Interviewer: What is the target?

Designer: A DUF4180 domain-containing protein from Alphaproteobacteria, possibly just one domain of it.

Interviewer: And the site? Here are the starting sequences.

Target: MSTYTLPAAGPPIATEDDARDVVGDALGQGAELVVIPVERLSPDFFRLGTGLAGAVLQKFTNYRLRVAIVGDISAYAAKSAPLRDFVRESNRRGEVRFLASEAEL

Nanobody binder: QVQLQESGGGLVQAGDSLRLSCTTSGSISSFNFVGWFRQAPGEEREFGASIKSDGRTYYADSVKGRFTISRDNAKNTVYLQMNSLKAEDTAVYYCAALGLDPDDPLGEDLYWGQGTQVTVSS

Folding the sequences together gives this model.
Amino acid sequence: MSTYTLPAAGPPIATEDDARDVVGDALGQGAELVVIPVERLSPDFFRLGTGLAGAVLQKFTNYRLRVAIVGDISAYAAKSAPLRDFVRESNRRGEVRFLASEAEL
Amino acid sequence: QVQLQESGGGLVQAGDSLRLSCTTSGSISSFNFVGWFRQAPGEEREFGASIKSDGRTYYADSVKGRFTISRDNAKNTVYLQMNSLKAEDTAVYYCAALGLDPDDPLGEDLYWGQGTQVTVSS
């Protein structure tokens, strides 16, 4: 499976347009899986009330790209039961996975 | 309306070269990427090569070192130079382009050409 891994250093994905740019890079490389370090996501992504997670992830789903979000989200998850529920369901479905490290890919 | 027109396909022998062309109806700089995907009979369409608006290029492992993608912005044309062709390169080659307009109300903004057949005899 072809994988596009974003570098940990770089501007955060904070808008739908940022996600579209990543999708373009992924499709243009022939990737089927996109690996996104947590550091590359705006903190608003993890505040589900903003709607950013849904908007961003839908862009990947529209082009049938799988997503792995890699890194420590415990600080966000400790403060949000909706986020914990979202992560659990997302991991169960497997199209978008939240992983502690790349070793879990 | 974006139009992509491929040309340059044909029947060749293993080891031969071919150059494919993809002419776009608009400026190449208006796309996130323009690239080539291919589909052999009974298989899913697979990535071959691409060139981004900033000039970066990408290749599938199966073609790296043998295929070269390039562009001529004045002619709105992207080329795929295919060297050292093998029987497993036999496929319909599709030009594809991803638009840069995030506000497109019509949804899908990945455009495809009609395809050009490449057949490599062993």
């Amino acid at each position: 499976m072809s994988t596009y891994t974003l570098p940990a250093a770089g501007p955060p994905i904070a808008t739908e347009d940022d996600a579209r740019d990543v999708v373009g890079d992924a499709l243009g490389q022939g990737a089927e899986l996109v690996v996104i370090p947590v550091e590359r996501l705006s903190p608003d992504f993890f505040r589900l009330g903003t709607g950013l997670a849904g908007a961003v992830l839908q862009k990947f789903t529209n082009y049938r790209l799988r997503v792995a979000i890699v890194g420590d989200i415990s600080a966000y998850a400790a403060k949000s039961a909706p986020l914990r529920d979202f992560v659990r369901e997302s991991n169960r479905r497997g199209e978008v996975r939240f992983l502690a490290s790349e070793a879990e890919l | 309306q974006v139009q992509l027109q491929e040309s340059g396909g044909g029947l060749v022998q293993a080891g031969d070269s071919l150059r494919l062309s993809c002419t776009t109806s608009g400026s190449i700089s208006s796309f996130n990427f323009v690239g080539w995907f291919r589909q052999a009979p009974g298989e899913e369409r697979e990535f071959g090569a691409s060139i981004k608006s900033d000039g970066r290029t990408y290749y599938a492992d199966s073609v790296k070192g043998r295929f070269t993608i390039s562009r001529d912005n004045a002619k709105n044309t992207v080329y795929l130079q295919m060297n050292s062709l093998k029987a497993e390169d036999t496929a319909v080659y599709y030009c594809a382009a991803l638009g840069l307009d995030p506000d497109d109300p019509l949804g899908e903004d990945l455009y495809w050409g009609q395809g050009t057949q490449v057949t490599v005899s062993s």

Designer: The site is mostly helical, taking in target Arg20 to Gly30, plus Tyr63. Numbering runs sequentially along each chain, without an antibody scheme. All structures and outcomes here are computed, with no experiment to confirm them.

Interviewer: What do the binder replacements Lys52Arg and Tyr58Leu do in CDR2?

Designer: The variant is a far poorer predicted binder than the incumbent, the best design so far. Lys52 forms a salt bridge with target Asp25, and Tyr58 rests against Gln29. Arginine keeps the charge, but the variant has no reliable placement, so its contacts are unknown.

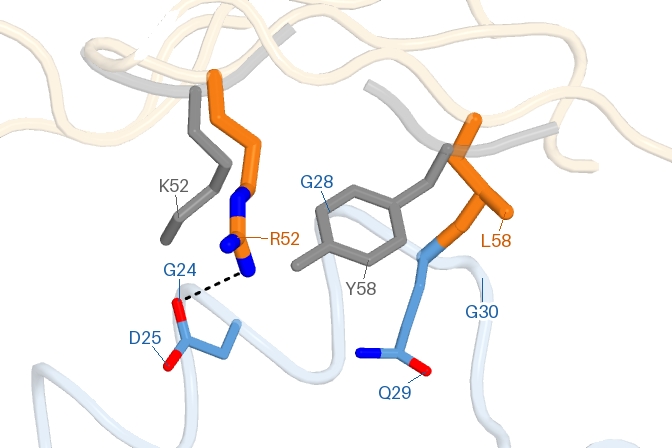
Lys52Arg and Tyr58Leu near target Asp25 and Gln29, with old side chains gray, new ones orange and target residues blue. The close-ups each come from a single predicted structure, whose polar contacts are dashed; the text goes by what most predictions agree on, which may be fewer bonds.

Interviewer: How about Phe33Gln with Asp101Tyr?

Designer: They are predicted to diminish binding sharply. Phe33, in CDR1, covers target Leu27 and Gly28, while Asp101, in CDR3, makes a backbone hydrogen bond to Arg20. Polar glutamine may suit that nonpolar patch badly, though the variant's position is uncertain.

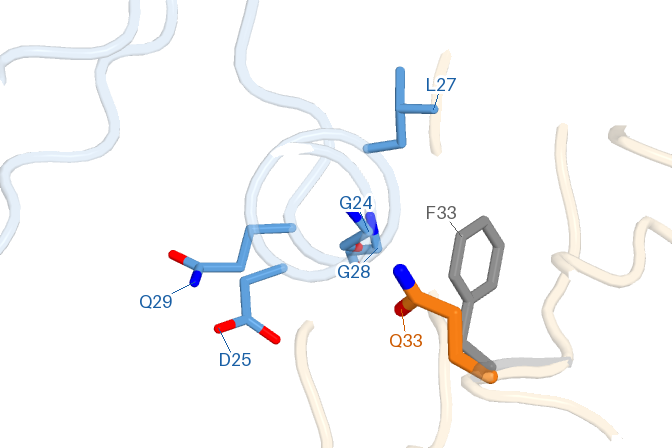
Phe33Gln, laid onto the earlier design's pose, near target Leu27 and Gly28.

Interviewer: And Asn32Tyr, Leu100Met and Asp109Asn together?

Designer: The modelled interaction gets weaker. In the incumbent, Asn32 touches target Gly24, Leu100 grazes Arg20, and Asp109 pairs with Arg20 and hydrogen-bonds to Tyr63. Asparagine removes that charge, but with several replacements and no trustworthy pose, the cause stays open.

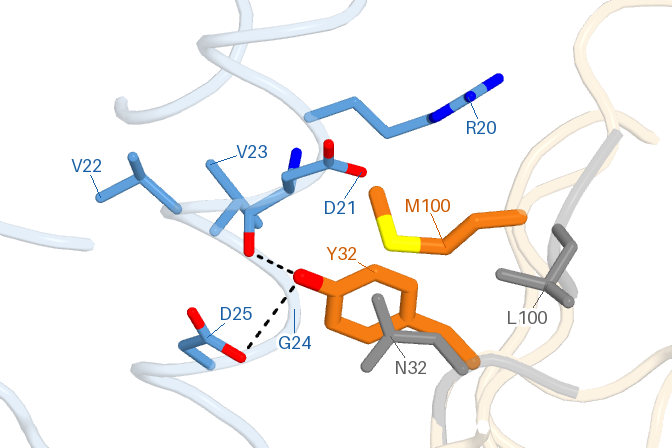
Asn32Tyr and Leu100Met near target Arg20 and Gly24.

Interviewer: What about Asn32Arg alone?

Designer: It is expected to hurt. Arginine may be too long for asparagine's spot beside target Gly24, although no dependable pose shows this.

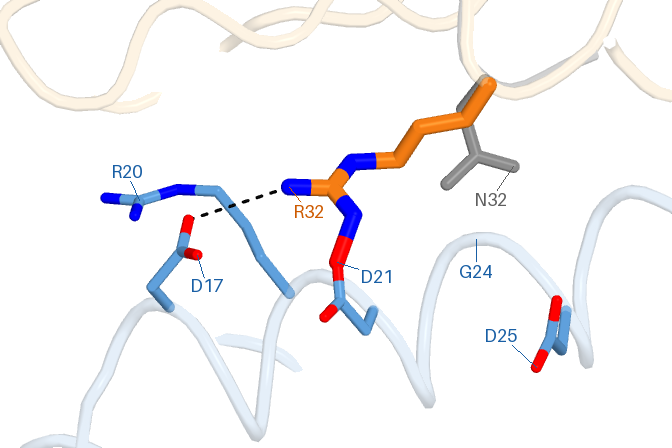
Asn32Arg near target Asp21, Gly24 and Asp25.

Interviewer: Phe33Ile, Ser50Asp and Tyr58Ser?

Designer: That variant is predicted to bind much more weakly. It removes the rings lying against target Leu27, Gly28 and Gln29. It also puts a charge where little Ser50 hydrogen-bonds to the Gly28 backbone. Any of these could matter, and the new arrangement is unresolved.

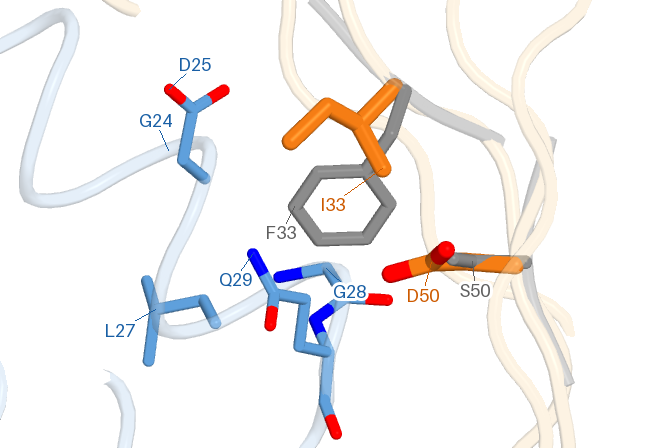
Phe33Ile and Ser50Asp, laid onto the earlier design's pose, near target Leu27, Gly28 and Gln29.

Interviewer: How does Phe33Met with Asp109Ile fare?

Designer: The modelled interaction gets far weaker, without a credible pose. Methionine lacks the flat face that covers target Leu27 and Gly28, and isoleucine cannot form Asp109's salt bridge to Arg20. Their effects can't be separated.

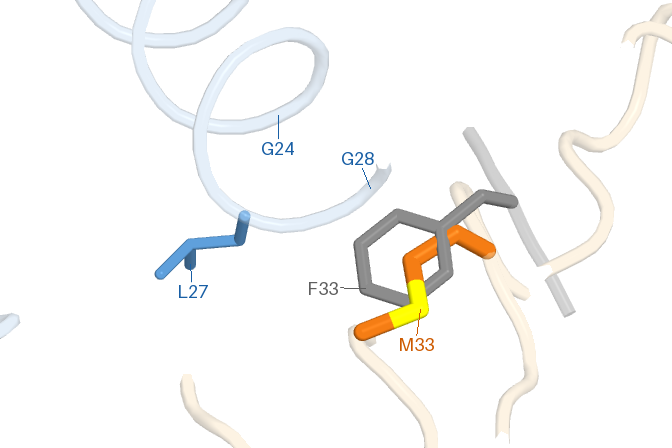
Phe33Met near target Gly24, Leu27 and Gly28.

Interviewer: And Leu100Lys in CDR3?

Designer: Predicted binding is about unchanged, so the incumbent stays. Leucine only brushes target Arg20. Lysine brings a like charge close to it, and binder Gly99 loses its backbone hydrogen bond to that arginine. The contacts don't explain why this costs so little.

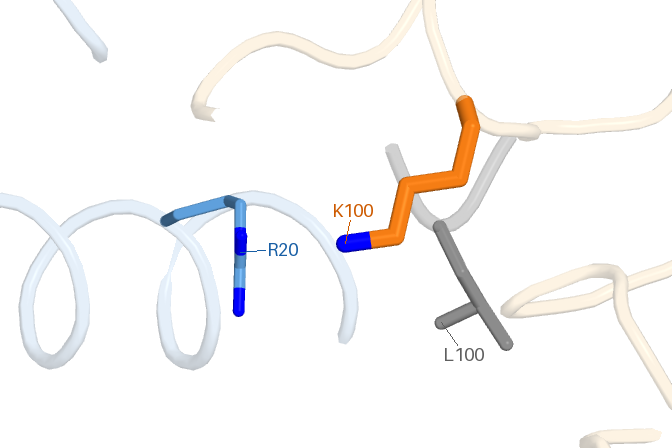
Leu100Lys near target Arg20, with the old binder laid onto the new pose.

Interviewer: What does Phe33Pro do?

Designer: It is expected to hurt badly. Proline removes the aromatic cover over target Leu27 and Gly28 and constrains the backbone. Either might explain it, since the pose is unreliable.

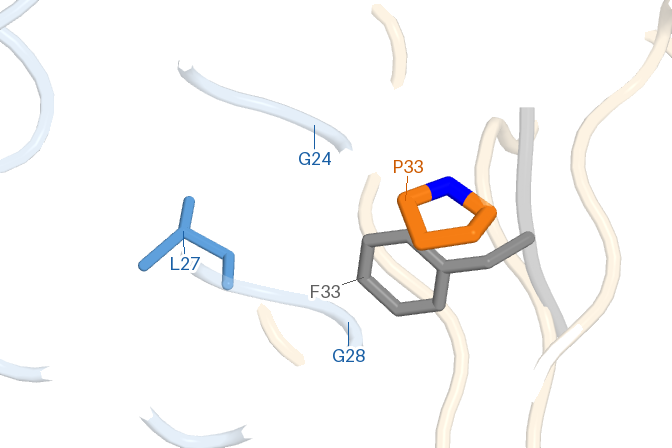
Phe33Pro near target Gly24, Leu27 and Gly28.

Interviewer: Asn32Gly, Leu100Lys and Pro102Gly?

Designer: Together they give a much poorer predicted binder, with no firm placement. Asn32 meets target Gly24, Leu100 skims Arg20, and Pro102 skims Asp17 and Arg20. Since Leu100Lys alone is neutral, the glycines may be loosening the loops.

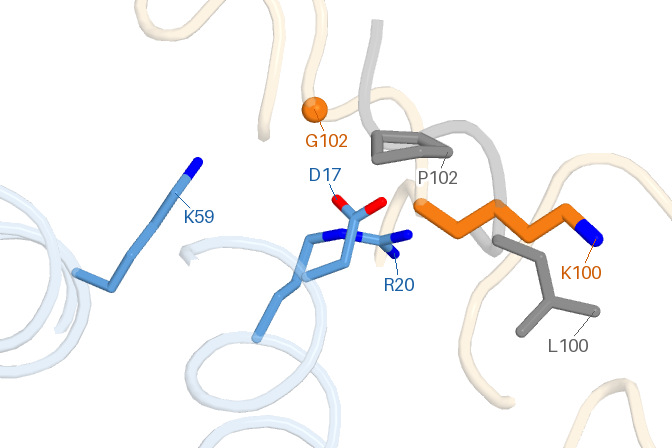
Leu100Lys and Pro102Gly near target Asp17, Arg20 and Lys59.

Interviewer: What about Tyr58Leu, Pro102His and Glu108Asp?

Designer: They are predicted to diminish binding. Tyr58 leans on target Gln29, whereas Pro102 hardly reaches Asp17 and Arg20, and Glu108 hardly reaches Tyr63. Losing the tyrosine ring is one possible cause, but the variant's contacts are uncertain.

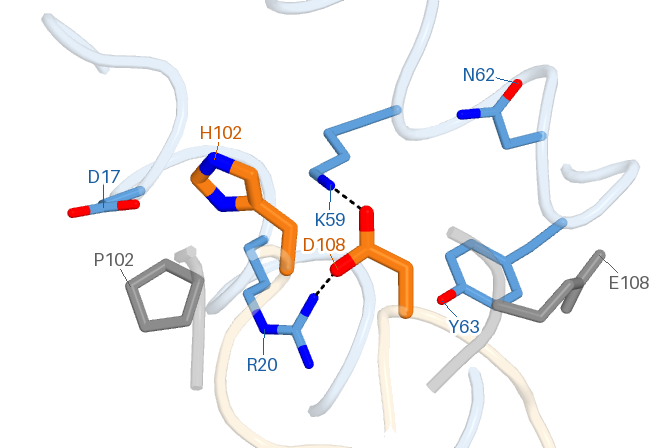
Glu108Asp and Pro102His near target Asp17, Arg20 and Tyr63.

Interviewer: And Phe33Val?

Designer: This variant is predicted to bind far more weakly, again with a doubtful pose. Valine is nonpolar but short. Together with the other replacements here, that suggests target Leu27 and Gly28 need a broad ring, beyond mere hydrophobicity.

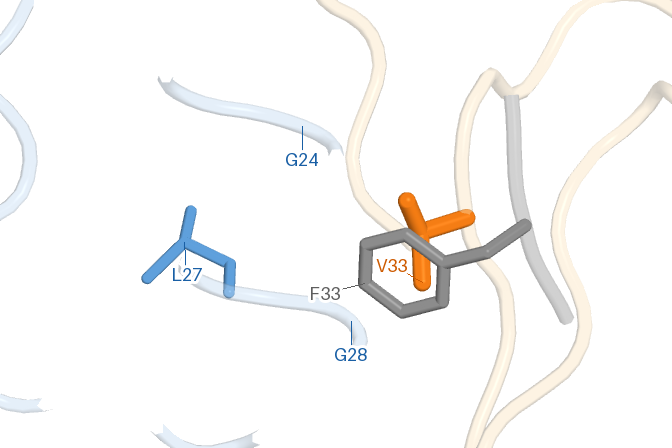
Phe33Val near target Gly24, Leu27 and Gly28.

Interviewer: What happens with Lys52Phe and Gly99Leu?

Designer: The modelled interaction gets much stronger, and this becomes the incumbent. Phe52 gives up the salt bridge to lie against target Asp25 and Gly28. Glycine has no side chain, so a ring can approach the helix closely there. Leu99 loses Gly99's bond to Arg20 and makes no lasting contact. Meanwhile, binder Leu100 settles against Arg20 and Asp21, and Asp109 gains a salt bridge to Lys59. Either replacement could be responsible.

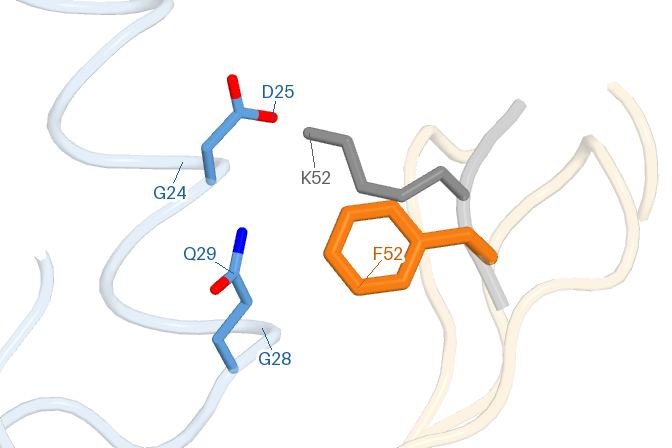
Lys52Phe near target Asp25 and Gly28.

Interviewer: On that background, Asp109Tyr?

Designer: It is predicted to boost binding and is carried forward. Aspartate's salt bridges to target Arg20 and Lys59 and its backbone bond to Tyr63 vanish, and tyrosine has no stable partner. Elsewhere, binder Arg56 pairs with Asp25, Asp104 makes a backbone bond to Arg20, and Pro105 meets Asp17, while Leu100 leaves Asp21 and Leu110 loses its backbone bond to Tyr63. The benefit seems indirect, perhaps from CDR3 resettling.

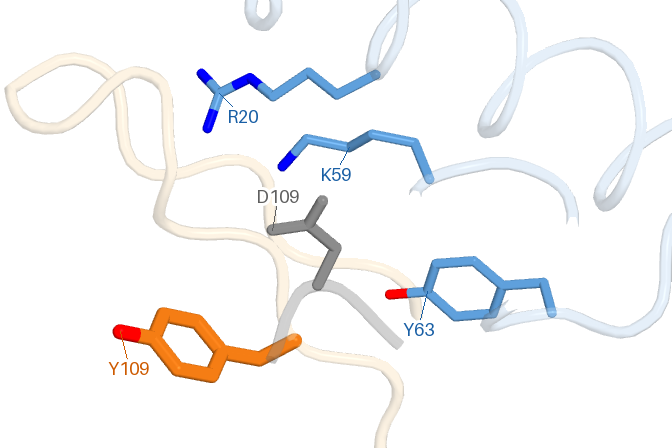
Asp109Tyr near target Arg20, Lys59 and Tyr63.

Interviewer: How about Phe52Asn, Gly107Asp and Glu108Met?

Designer: That is a far poorer predicted binder. Asn52 loses the ring's hold on target Asp25 and Gly28, while Asp107 keeps the backbone bond to Arg20. Met108 still touches Arg20 and Tyr63 and adds Val23, but forfeits glutamate's salt bridge to Lys59. Binder Asn32 gains contact with Gly24, and Arg56 loses Asp25. The missing ring and charge pairs are plausible causes.

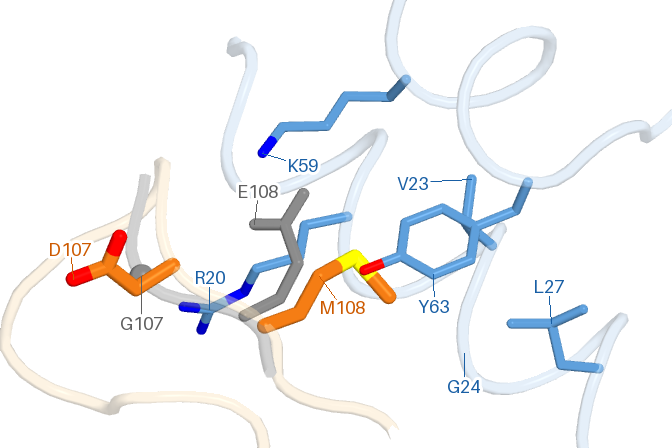
Glu108Met and Gly107Asp near target Arg20, Val23, Lys59 and Tyr63.

Interviewer: What does Asn32Arg do on the current incumbent?

Designer: The modelled interaction gets weaker. Asparagine only grazes target Gly24, whereas arginine forms salt bridges with Asp21 and Asp25. However, binder Arg56 loses Asp25, and Leu100 and Asp101 lose their contacts with Arg20. The new pairs apparently come at the expense of the existing fit.

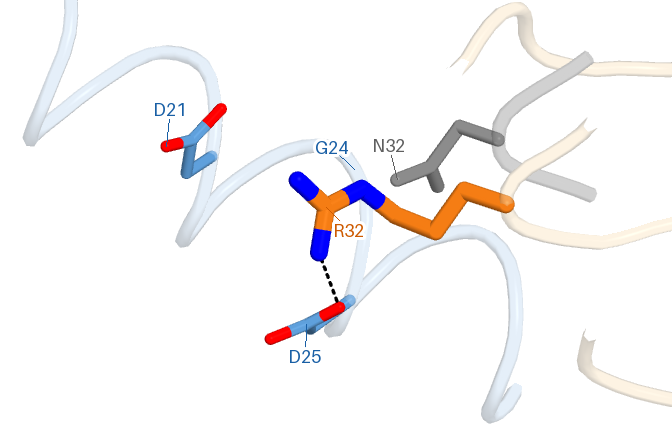
Asn32Arg near target Asp21, Gly24 and Asp25.

Interviewer: And Phe52Tyr, Leu98Phe and Gly107Met?

Designer: They make a better predicted binder, the new incumbent. Tyr52 keeps the packing on target Asp25 and Gly28, extends it to Gly24, and hydrogen-bonds to the backbone of these residues, probably through its hydroxyl. In CDR3, Phe98 spreads beyond leucine's Gly24 contact to Val23, Leu27 and Tyr63, a surface suited to a larger nonpolar ring. Met107 retains the backbone bond to Arg20, and binder Phe33 now reaches Gly24. No replacement can be credited individually.

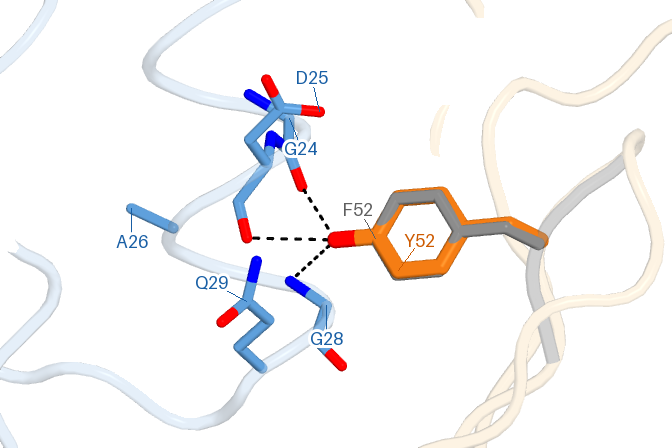
Phe52Tyr near target Gly24, Asp25 and Gly28.

Interviewer: Which design is best overall?

Designer: That one, carrying Lys52Tyr, Leu98Phe, Gly99Leu, Gly107Met and Asp109Tyr relative to the start. It is predicted to bind far more tightly, with a confidently modelled interface.

Final nanobody: QVQLQESGGGLVQAGDSLRLSCTTSGSISSFNFVGWFRQAPGEEREFGASIYSDGRTYYADSVKGRFTISRDNAKNTVYLQMNSLKAEDTAVYYCAAFLLDPDDPLMEYLYWGQGTQVTVSS

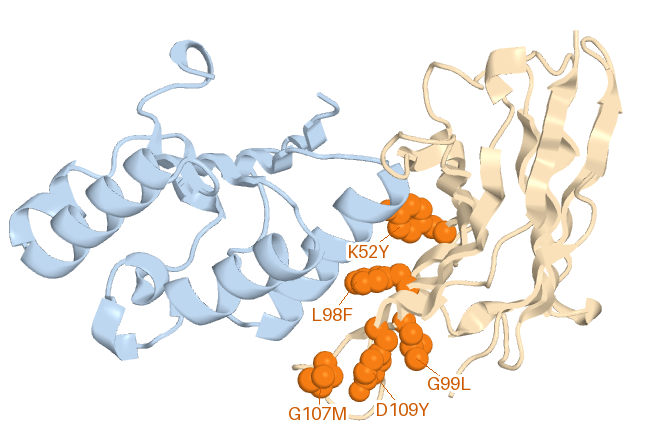
The final complex, target pale blue and binder pale orange, with side chains that differ from the start as orange spheres.

Interviewer: So what does this target want from a binder?

Designer: The predictions favor aromatic rings over the helix surface around target Gly24, Leu27 and Gly28: binder Phe33, Tyr52 and Phe98, with Tyr52 also offering hydrogen bonds. Alongside them, small Ser50 bonds to the Gly28 backbone, framework Phe47 covers Gly28 to Gly30, and Tyr58 meets Gln29.

In CDR3, the favored design engages target Arg20 through the backbone at binder positions 101, 104, 105 and 107, and keeps acidic Glu108 against Lys59 and Tyr63. Tyrosine is preferred to aspartate at 109, despite making no steady contact.

The predictions argue against replacing Phe33 or putting arginine at 32 and, less certainly, against losing the rings at 52 and 58 or the charge at 108. Salt bridges alone are a poor guide here, since predicted binding can fall as they are added and rise as they are traded away.